# Shaping a minibinder against a Fusobacterium MORN repeat protein

A histidine sits in a loop between two asparagines, beside a run of strands bearing aromatic and methionine side chains. This is the site on our target, a MORN repeat variant from Fusobacterium, and the binder is a helical miniprotein of 78 residues. Every structure and binding outcome here comes from computation rather than experiment.

Target sequence: MSFEKRVIDFREVMFKDNELFTGIYYEYHENGLDKYECSYRDGLKHGMEWMFDEYGMAIEVRTYKKGEMTTFEEYYPSGALKQKIELKDEMKNGIEMAFEENHNILYYGLNKDDKRYGEWQFYKNGKLEKYVSYKNGEIIGEEKVEY

Starting binder: MTLEELLEELASGSITDRDEVIQALSQIQRDRVRYMRARSERFLDDDDDDDDDDDDDDYAMELVEVTAEMFMILEALQ

Modelled complex:
Amino acid sequence: MSFEKRVIDFREVMFKDNELFTGIYYEYHENGLDKYECSYRDGLKHGMEWMFDEYGMAIEVRTYKKGEMTTFEEYYPSGALKQKIELKDEMKNGIEMAFEENHNILYYGLNKDDKRYGEWQFYKNGKLEKYVSYKNGEIIGEEKVEY
Amino acid sequence: MTLEELLEELASGSITDRDEVIQALSQIQRDRVRYMRARSERFLDDDDDDDDDDDDDDYAMELVEVTAEMFMILEALQ
């Protein structure tokens, strides 16, 4: 008589009281704080999906359009941005980047269909160290930055 | 405060301490996450949720560009 996930056409579809769910679905830690929050439209994830630790800090955020994940963000316990990835067709597609907890950038680059593509930038101690060029996930060139 | 404003303060010499920059960046990110959550939890009889829910957020890309410049400035001030 409440929420039920069904698999339709290889996709999870959320129902509430046997109707396609539109709204926000919540789950809670034992201490009563939010643990999970996900927005739905017509039974499909649409908008943001949040995961929280026991202290109320966001751990992960995912965005969806009509059941398809389009972005993923992960956070350190401090709340600092740890990683961001863009997606399309259930594959990495677009920007990928990662950071240290002190906000130093670690690397940034593009993916196409789950494979690194184009020029990636890699950093050491917050300072650009090298470029690595990829095609279909394979290294085709590398250039170190001189200081 | 925005990332651009923080960069301006560092470039002008109003901020010269690395720990102060890290603290400011941490606060900016916490404020961003809080704002994102407040928007995502707004759920009333407003069924106008397509284009507004799809607002582009280029914070992470801006963070890459701005922090690289900030840390180069801090290194040069040694």
């Amino acid at each position: 008589m409440s929420f039920e996930k069904r698999v339709i056409d290889f996709r999870e579809v959320m129902f509430k009281d046997n109707e396609l769910f539109t709204g926000i679905y919540y789950e809670y830690h034992e201490n009563g704080l939010d643990k999970y929050e996900c927005s739905y439209r017509d039974g499909l994830k649409h908008g943001m999906e949040w995961m929280f630790d026991e202290y109320g800090m966001a751990i992960e955020v995912r965005t969806y359009k009509k059941g398809e994940m389009t972005t993923f963000e992960e956070y350190y316990p401090s709340g600092a941005l740890k990683q961001k990835i863009e997606l399309k067709d259930e594959m990495k597609n677009g920007i990928e980047m990662a950071f240290e907890e002190n906000h130093n950038i670690l690397y940034y680059g593009l993916n196409k269909d789950d494979k690194r593509y184009g020029e990636w930038q890699f950093y050491k101690n917050g300072k650009l160290e090298k470029y690595v060029s990829y095609k279909n996930g394979e290294i085709i060139g590398e250039e170190k930055v001189e200081y | 405060m925005t990332l651009e404003e923080l960069l301006e303060e560092l470039a002008s010499g109003s901020i010269t301490d690395r720990d102060e920059v890290i603290q400011a960046l941490s606060q900016i990110q916490r404020d961003r996450v809080r704002y994102m959550r407040a928007r995502s939890e707004r759920f009333l009889d407003d069924d106008d949720d397509d284009d507004d829910d799809d607002d582009d957020d280029d914070y992470a890309m801006e963070l890459v560009e701005v922090t690289a410049e900030m840390f180069m400035i801090l290194e040069a001030l040694q």

Binder helix 2 runs from that histidine, target H103, across target W50 and M48. An acidic loop leads on to helix 3, which rests against target M97, F99 and I105. Mutations always refer to the binder, and each variant is built on the current lead, the best design so far.

## L25F + F71L

L25F + F71L makes predicted binding much weaker. In helix 2, F25 lies against target H103 just as leucine did. In helix 3, F71 only grazed the histidine loop, whereas L71 meets target N104 and G126. Binder V64 also loses target F99. The larger ring at 25 may fit poorly, but the contacts do not clearly explain so large a drop.

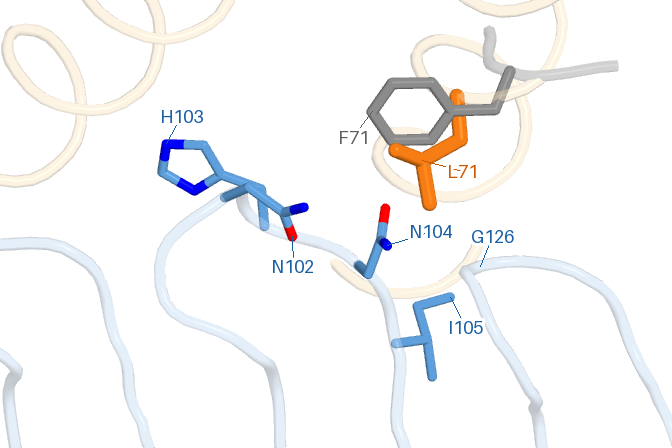
F71L near target H103, N104 and G126, with the old side chain in gray, the new one in orange and target residues in blue. Dashes in these pictures mark polar contacts in a single prediction; the description keeps to bonds found in a majority of the models.

## I22L + E75R

If I22L + E75R were made, binding would probably be severely compromised. No reliable pose emerges. In the lead, binder I22 touches target N102, and E75 in helix 3 forms a salt bridge with target K127. Arginine would turn that attraction into repulsion, a plausible cause of the decline.

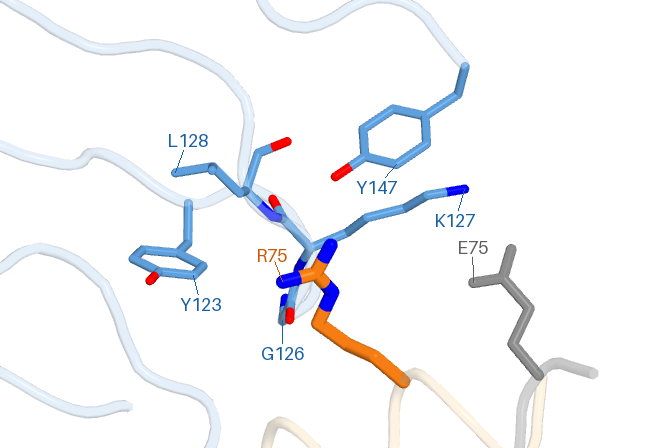
E75R near target K127 and Y123, with the variant laid onto the earlier design's pose.

## S26T + A68I

Once S26T + A68I is introduced, the modelled interaction strengthens. In helix 2, threonine keeps serine's hydrogen bonds to target H103 and, with its extra methyl group, reaches target S78. In helix 3, alanine had no lasting contact, while I68 nestles against target I105 and Y123. Either addition could help by filling space. This variant becomes the current lead.

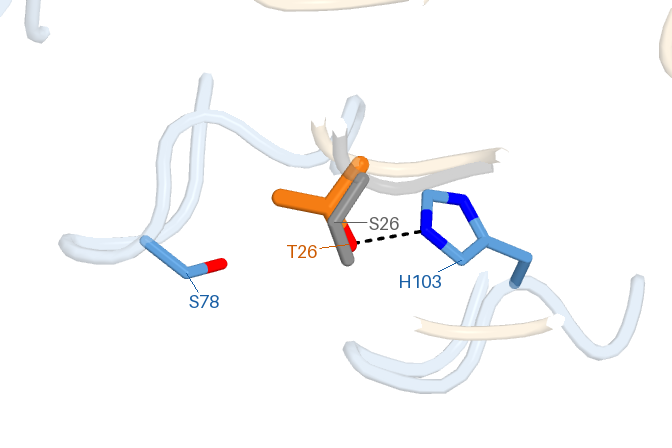
S26T beside target S78 and H103.

## I22V + D48E

In the I22V + D48E variant, the predicted bond with the target is about as strong as in the current lead. The smaller V22 still touches target N102 and adds a backbone hydrogen bond to H103. In the binder's loop, D48 only brushed target R41 and K66, and E48 finds no regular partner. Little is traded, and the lead stays.

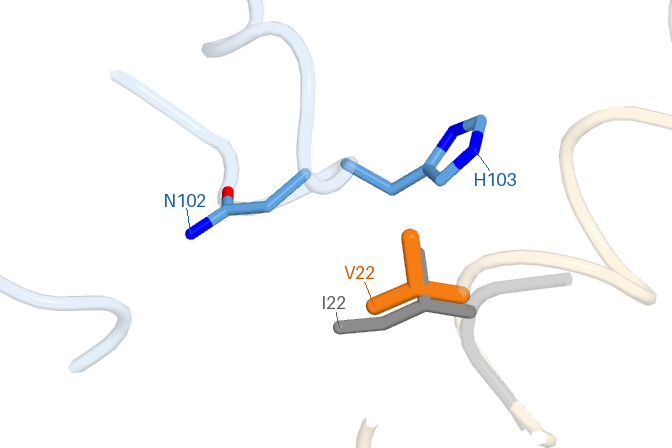
I22V beside target N102 and H103.

## T26S + F71G

Next to the current lead, T26S + F71G is predicted to bind about equally well. Serine gives up target S78 but retains the hydrogen bonds to H103, and glycine removes the ring that lay against that histidine. Neither lost contact seems essential. This hints that A68I supplied the earlier gain, and that L25F contributed to the first variant's decline, though neither is tested alone. The lead keeps T26 and F71.

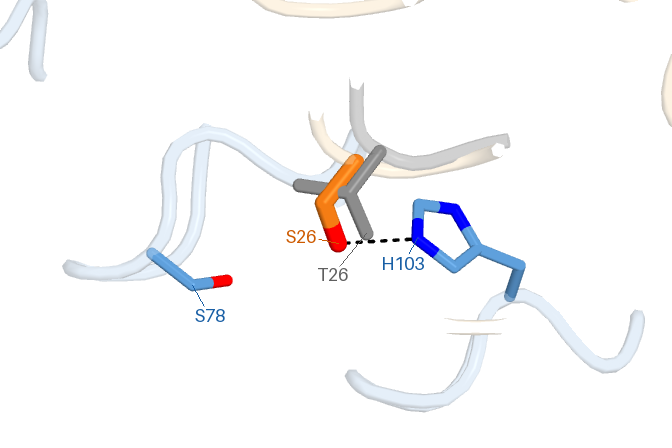
T26S beside target S78 and H103.

## S40F + E75Q

Computationally, the binder carrying S40F + E75Q compares very unfavorably with the current lead. S40 in helix 2 touched only target M48, while phenylalanine also reaches target I24 and S39. Neutral Q75 exchanges the salt bridge to target K127 for a hydrogen bond to the backbone of G126. The binder shifts on the target, perhaps displaced by the ring, so new contacts need not mean a better fit.

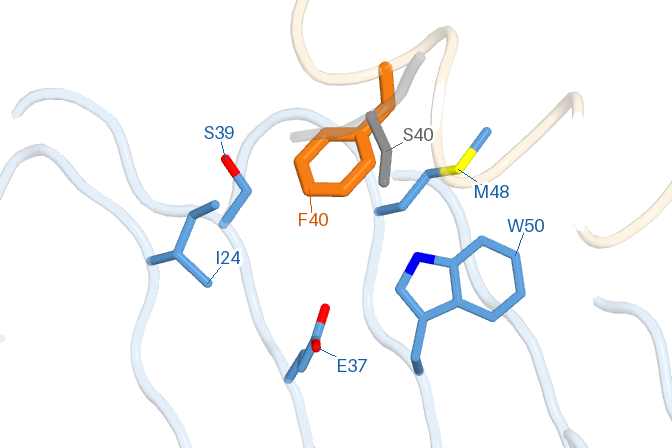
S40F among target I24, S39, M48 and W50.

## R30A + R37I

R30A + R37I makes predicted binding far weaker, leaving no dependable pose. Both arginines belong to helix 2. R30 donated a hydrogen bond to the backbone of target S78. R37 formed salt bridges with target D34 and E37 while lying on W50 and F52. Arginine suits such a spot, offering both a long packing surface and a positive tip. Isoleucine lacks the reach and charge, although either mutation could be responsible.

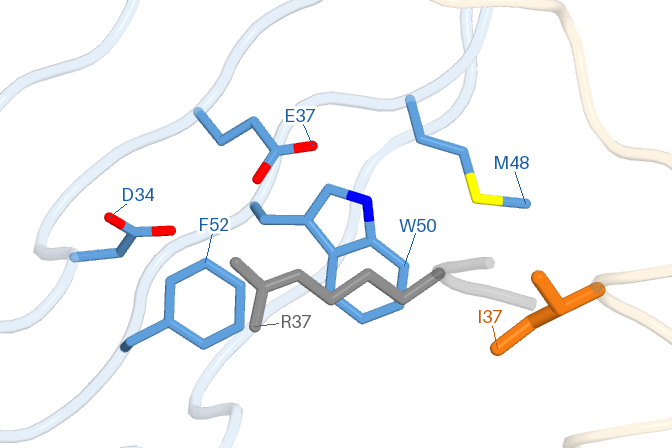
R37I near target D34, E37, W50 and F52, with the variant laid onto the earlier design's pose.

## I22L + V33I

If I22L + V33I were made, binding would probably be about the same. L22 keeps the contact with target N102. In mid-helix 2, I33 covers target W50 and Y75 as valine did and adds G79, while a few contacts elsewhere lapse. The lead is unchanged. Since leucine is tolerated here, E75R becomes the likelier cause of that earlier pair's decline.

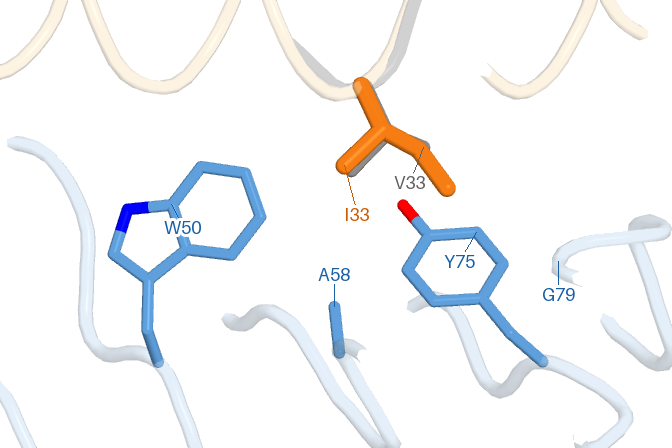
V33I beside target W50, Y75 and G79.

## Q29F + R30H

Once Q29F + R30H is introduced, the predicted interaction weakens sharply, and the binder cannot be placed with confidence. In the lead, these helix 2 neighbors face a target loop, Q29 touching A80 and R30 bonding to the backbone of S78. Rigid rings may follow that loop less well than flexible polar side chains.

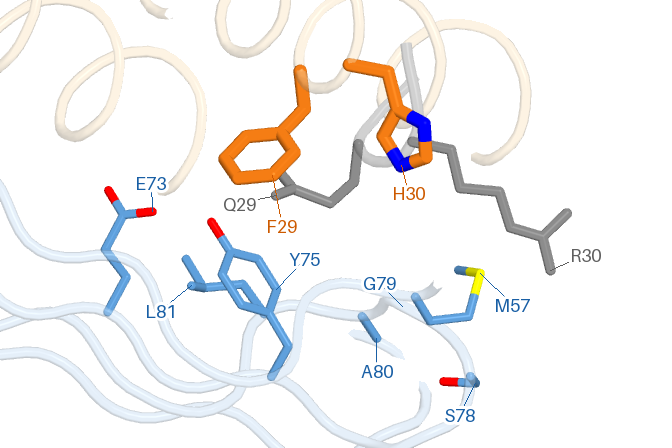
Q29F + R30H near target S78, G79 and A80.

## E41K + E75Y

In the E41K + E75Y variant, the modelled bond is weaker than in the current lead. K41, late in helix 2, still touches target I24 and removes a like-charge pairing with target E37, which looks helpful. However, the new tyrosine forfeits the salt bridge to target K127, and binder M61, I68 and F71 each lose a contact. A third replacement of binder E75 has now accompanied a decline, suggesting that its charge matters.

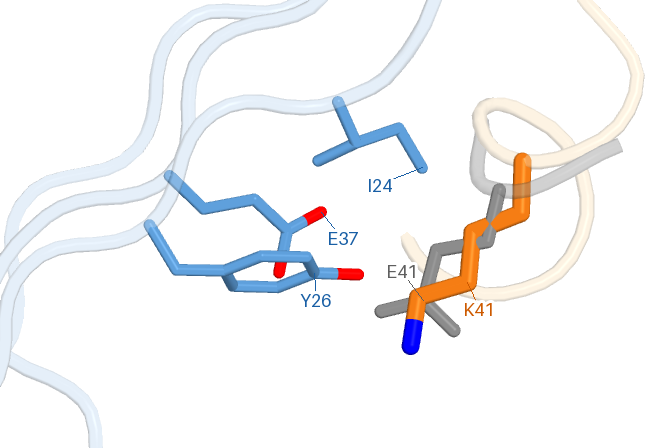
E41K near target I24, Y26 and E37.

## M36F + F43Y

Next to the current lead, M36F + F43Y is expected to bind worse. F36 sits on target M48 and W50, as methionine did, while Y43, at the end of helix 2, loses phenylalanine's contact with target I24. Flexible methionine may mold to this patch better than a ring, but the contacts alone cannot separate the two effects.

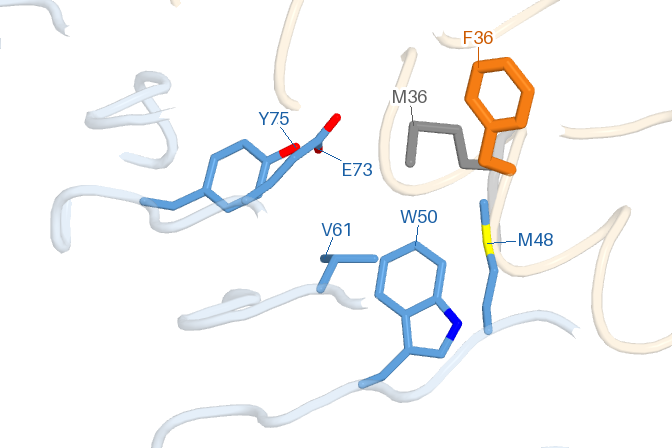
M36F beside target M48 and W50.

## R32H + F43A

Computationally, R32H + F43A binds comparably to the current lead, which stays. Histidine in helix 2 loses arginine's salt bridge with target E73, but also its unfavorable proximity to target K84, and these may cancel. Binder R18 and I22 gain contacts at the histidine loop. A43 abandons target I24 with no evident cost, pointing toward M36F as the trouble in the previous variant.

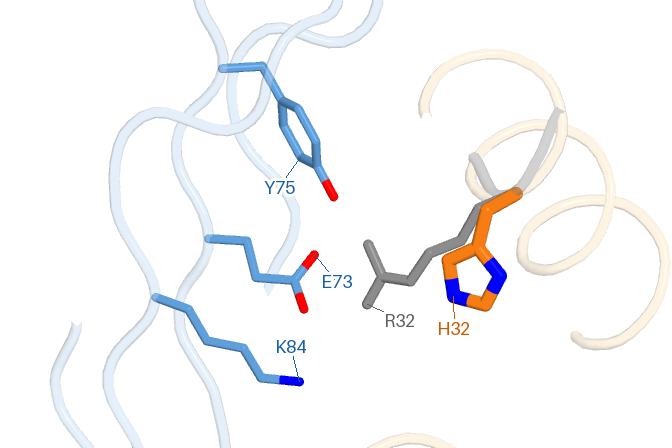
R32H near target E73, Y75 and K84.

## Q29V + F71R

Q29V + F71R makes expected binding much weaker, and no trustworthy pose is found. The lead's Q29 rests on target A80 and its F71 on H103. Because glycine was tolerated at 71, losing the ring is an unlikely explanation. Short, branched valine may suit position 29 poorly, or arginine may bring unwelcome charge to 71.

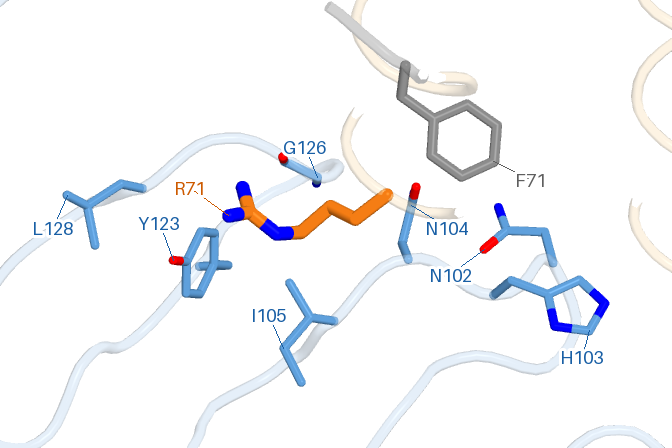
F71R near target H103, N104 and Y123, with the variant laid onto the earlier design's pose.

## D56M + I68E

If D56M + I68E were made, binding would probably be improved. In the binder's loop, D56 sat near the like charge of target E73 and made a backbone hydrogen bond to target K84. Methionine removes the repulsion and spreads across target T63, T71 and E73, while binder D57 takes over the backbone bond. In helix 3, E68 gives up target I105 but still lies against Y123 and now hydrogen bonds to it. Both changes are chemically plausible contributors, and the variant becomes the current lead.

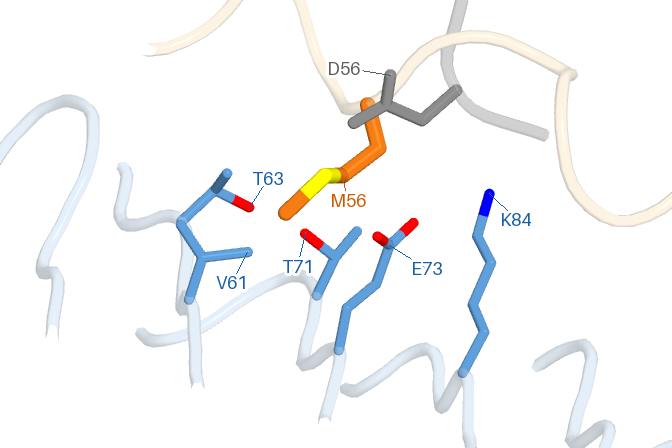
D56M among target T63, T71, E73 and K84.

## M36K + E41L

Once M36K + E41L is introduced, the computed interaction weakens. K36 keeps target M48 and W50 and even adds a salt bridge to E73. L41 only skims target I24 and E37, which glutamate packed against, and binder M56 loses target T63. The new salt bridge may not repay the cost of placing charge on a nonpolar patch, or the lost packing at 41 may matter.

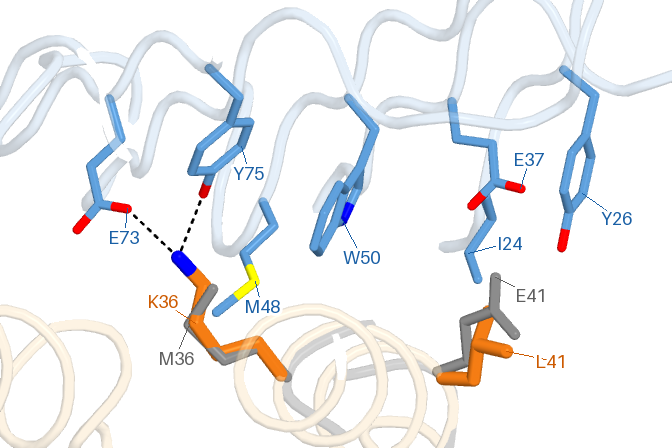
M36K + E41L near target I24, E37, M48, W50 and E73.

## M56F + D57M

In the M56F + D57M variant, the predicted bond is weaker than in the current lead. F56 leaves target T63, T71 and E73 for M48. At binder position 57, methionine makes no lasting contact, and the backbone hydrogen bond to target K84 disappears. The loop seems to lose two footholds at once.

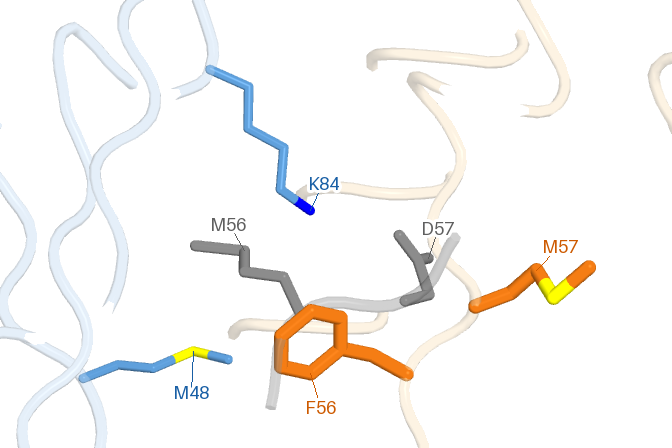
M56F + D57M near target M48 and K84, with the old binder laid onto the new pose.

## What this target wants from a binder

The best design is the lead produced by D56M + I68E. It differs from the start by S26T + D56M + A68E and is predicted to bind far better, with a confidently modelled interface.

Final binder: MTLEELLEELASGSITDRDEVIQALTQIQRDRVRYMRARSERFLDDDDDDDDDDDMDDYAMELVEVTEEMFMILEALQ

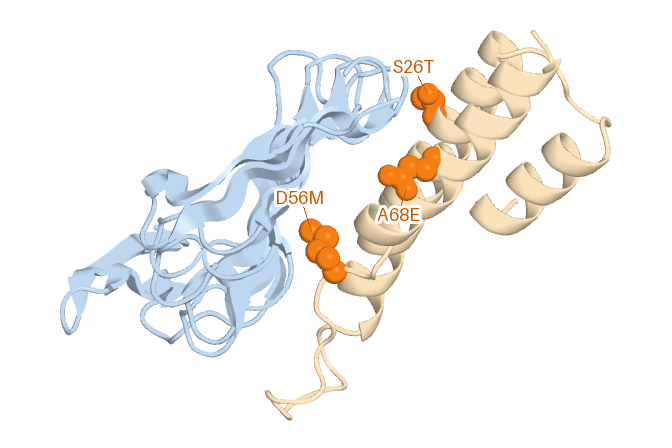
The whole final complex, with the target in pale blue, the binder in pale orange and side chains that differ from the start as orange spheres.

Along binder helix 2, the predictions favor leucine at 25 and serine or threonine at 26 against target H103, then glutamine and arginine at 29 and 30 against the target's S78 to A80 loop. Target W50 and its neighbors suit valine or isoleucine at binder 33, methionine at 36 and a small residue at 40, with arginine at 37 reaching target D34 and E37.

In the binder's loop, they favor methionine at 56 followed by aspartate. In helix 3, A60, M61, L63 and V64 cover the nonpolar patch around target M97 and F99, and position 68 suits a side chain long enough to reach target Y123. Binder E75 seems worth keeping, although its salt bridge is not among the final design's contacts.

Binder positions 22, 32, 43 and 48 appear more forgiving. The changes to avoid are aromatic rings at 25, 29, 36, 40 and 56, lysine at 36, loss of the arginines at 30 and 37, and positive charge at 71 or 75. Because every variant carries two mutations, these single-position preferences remain inferences.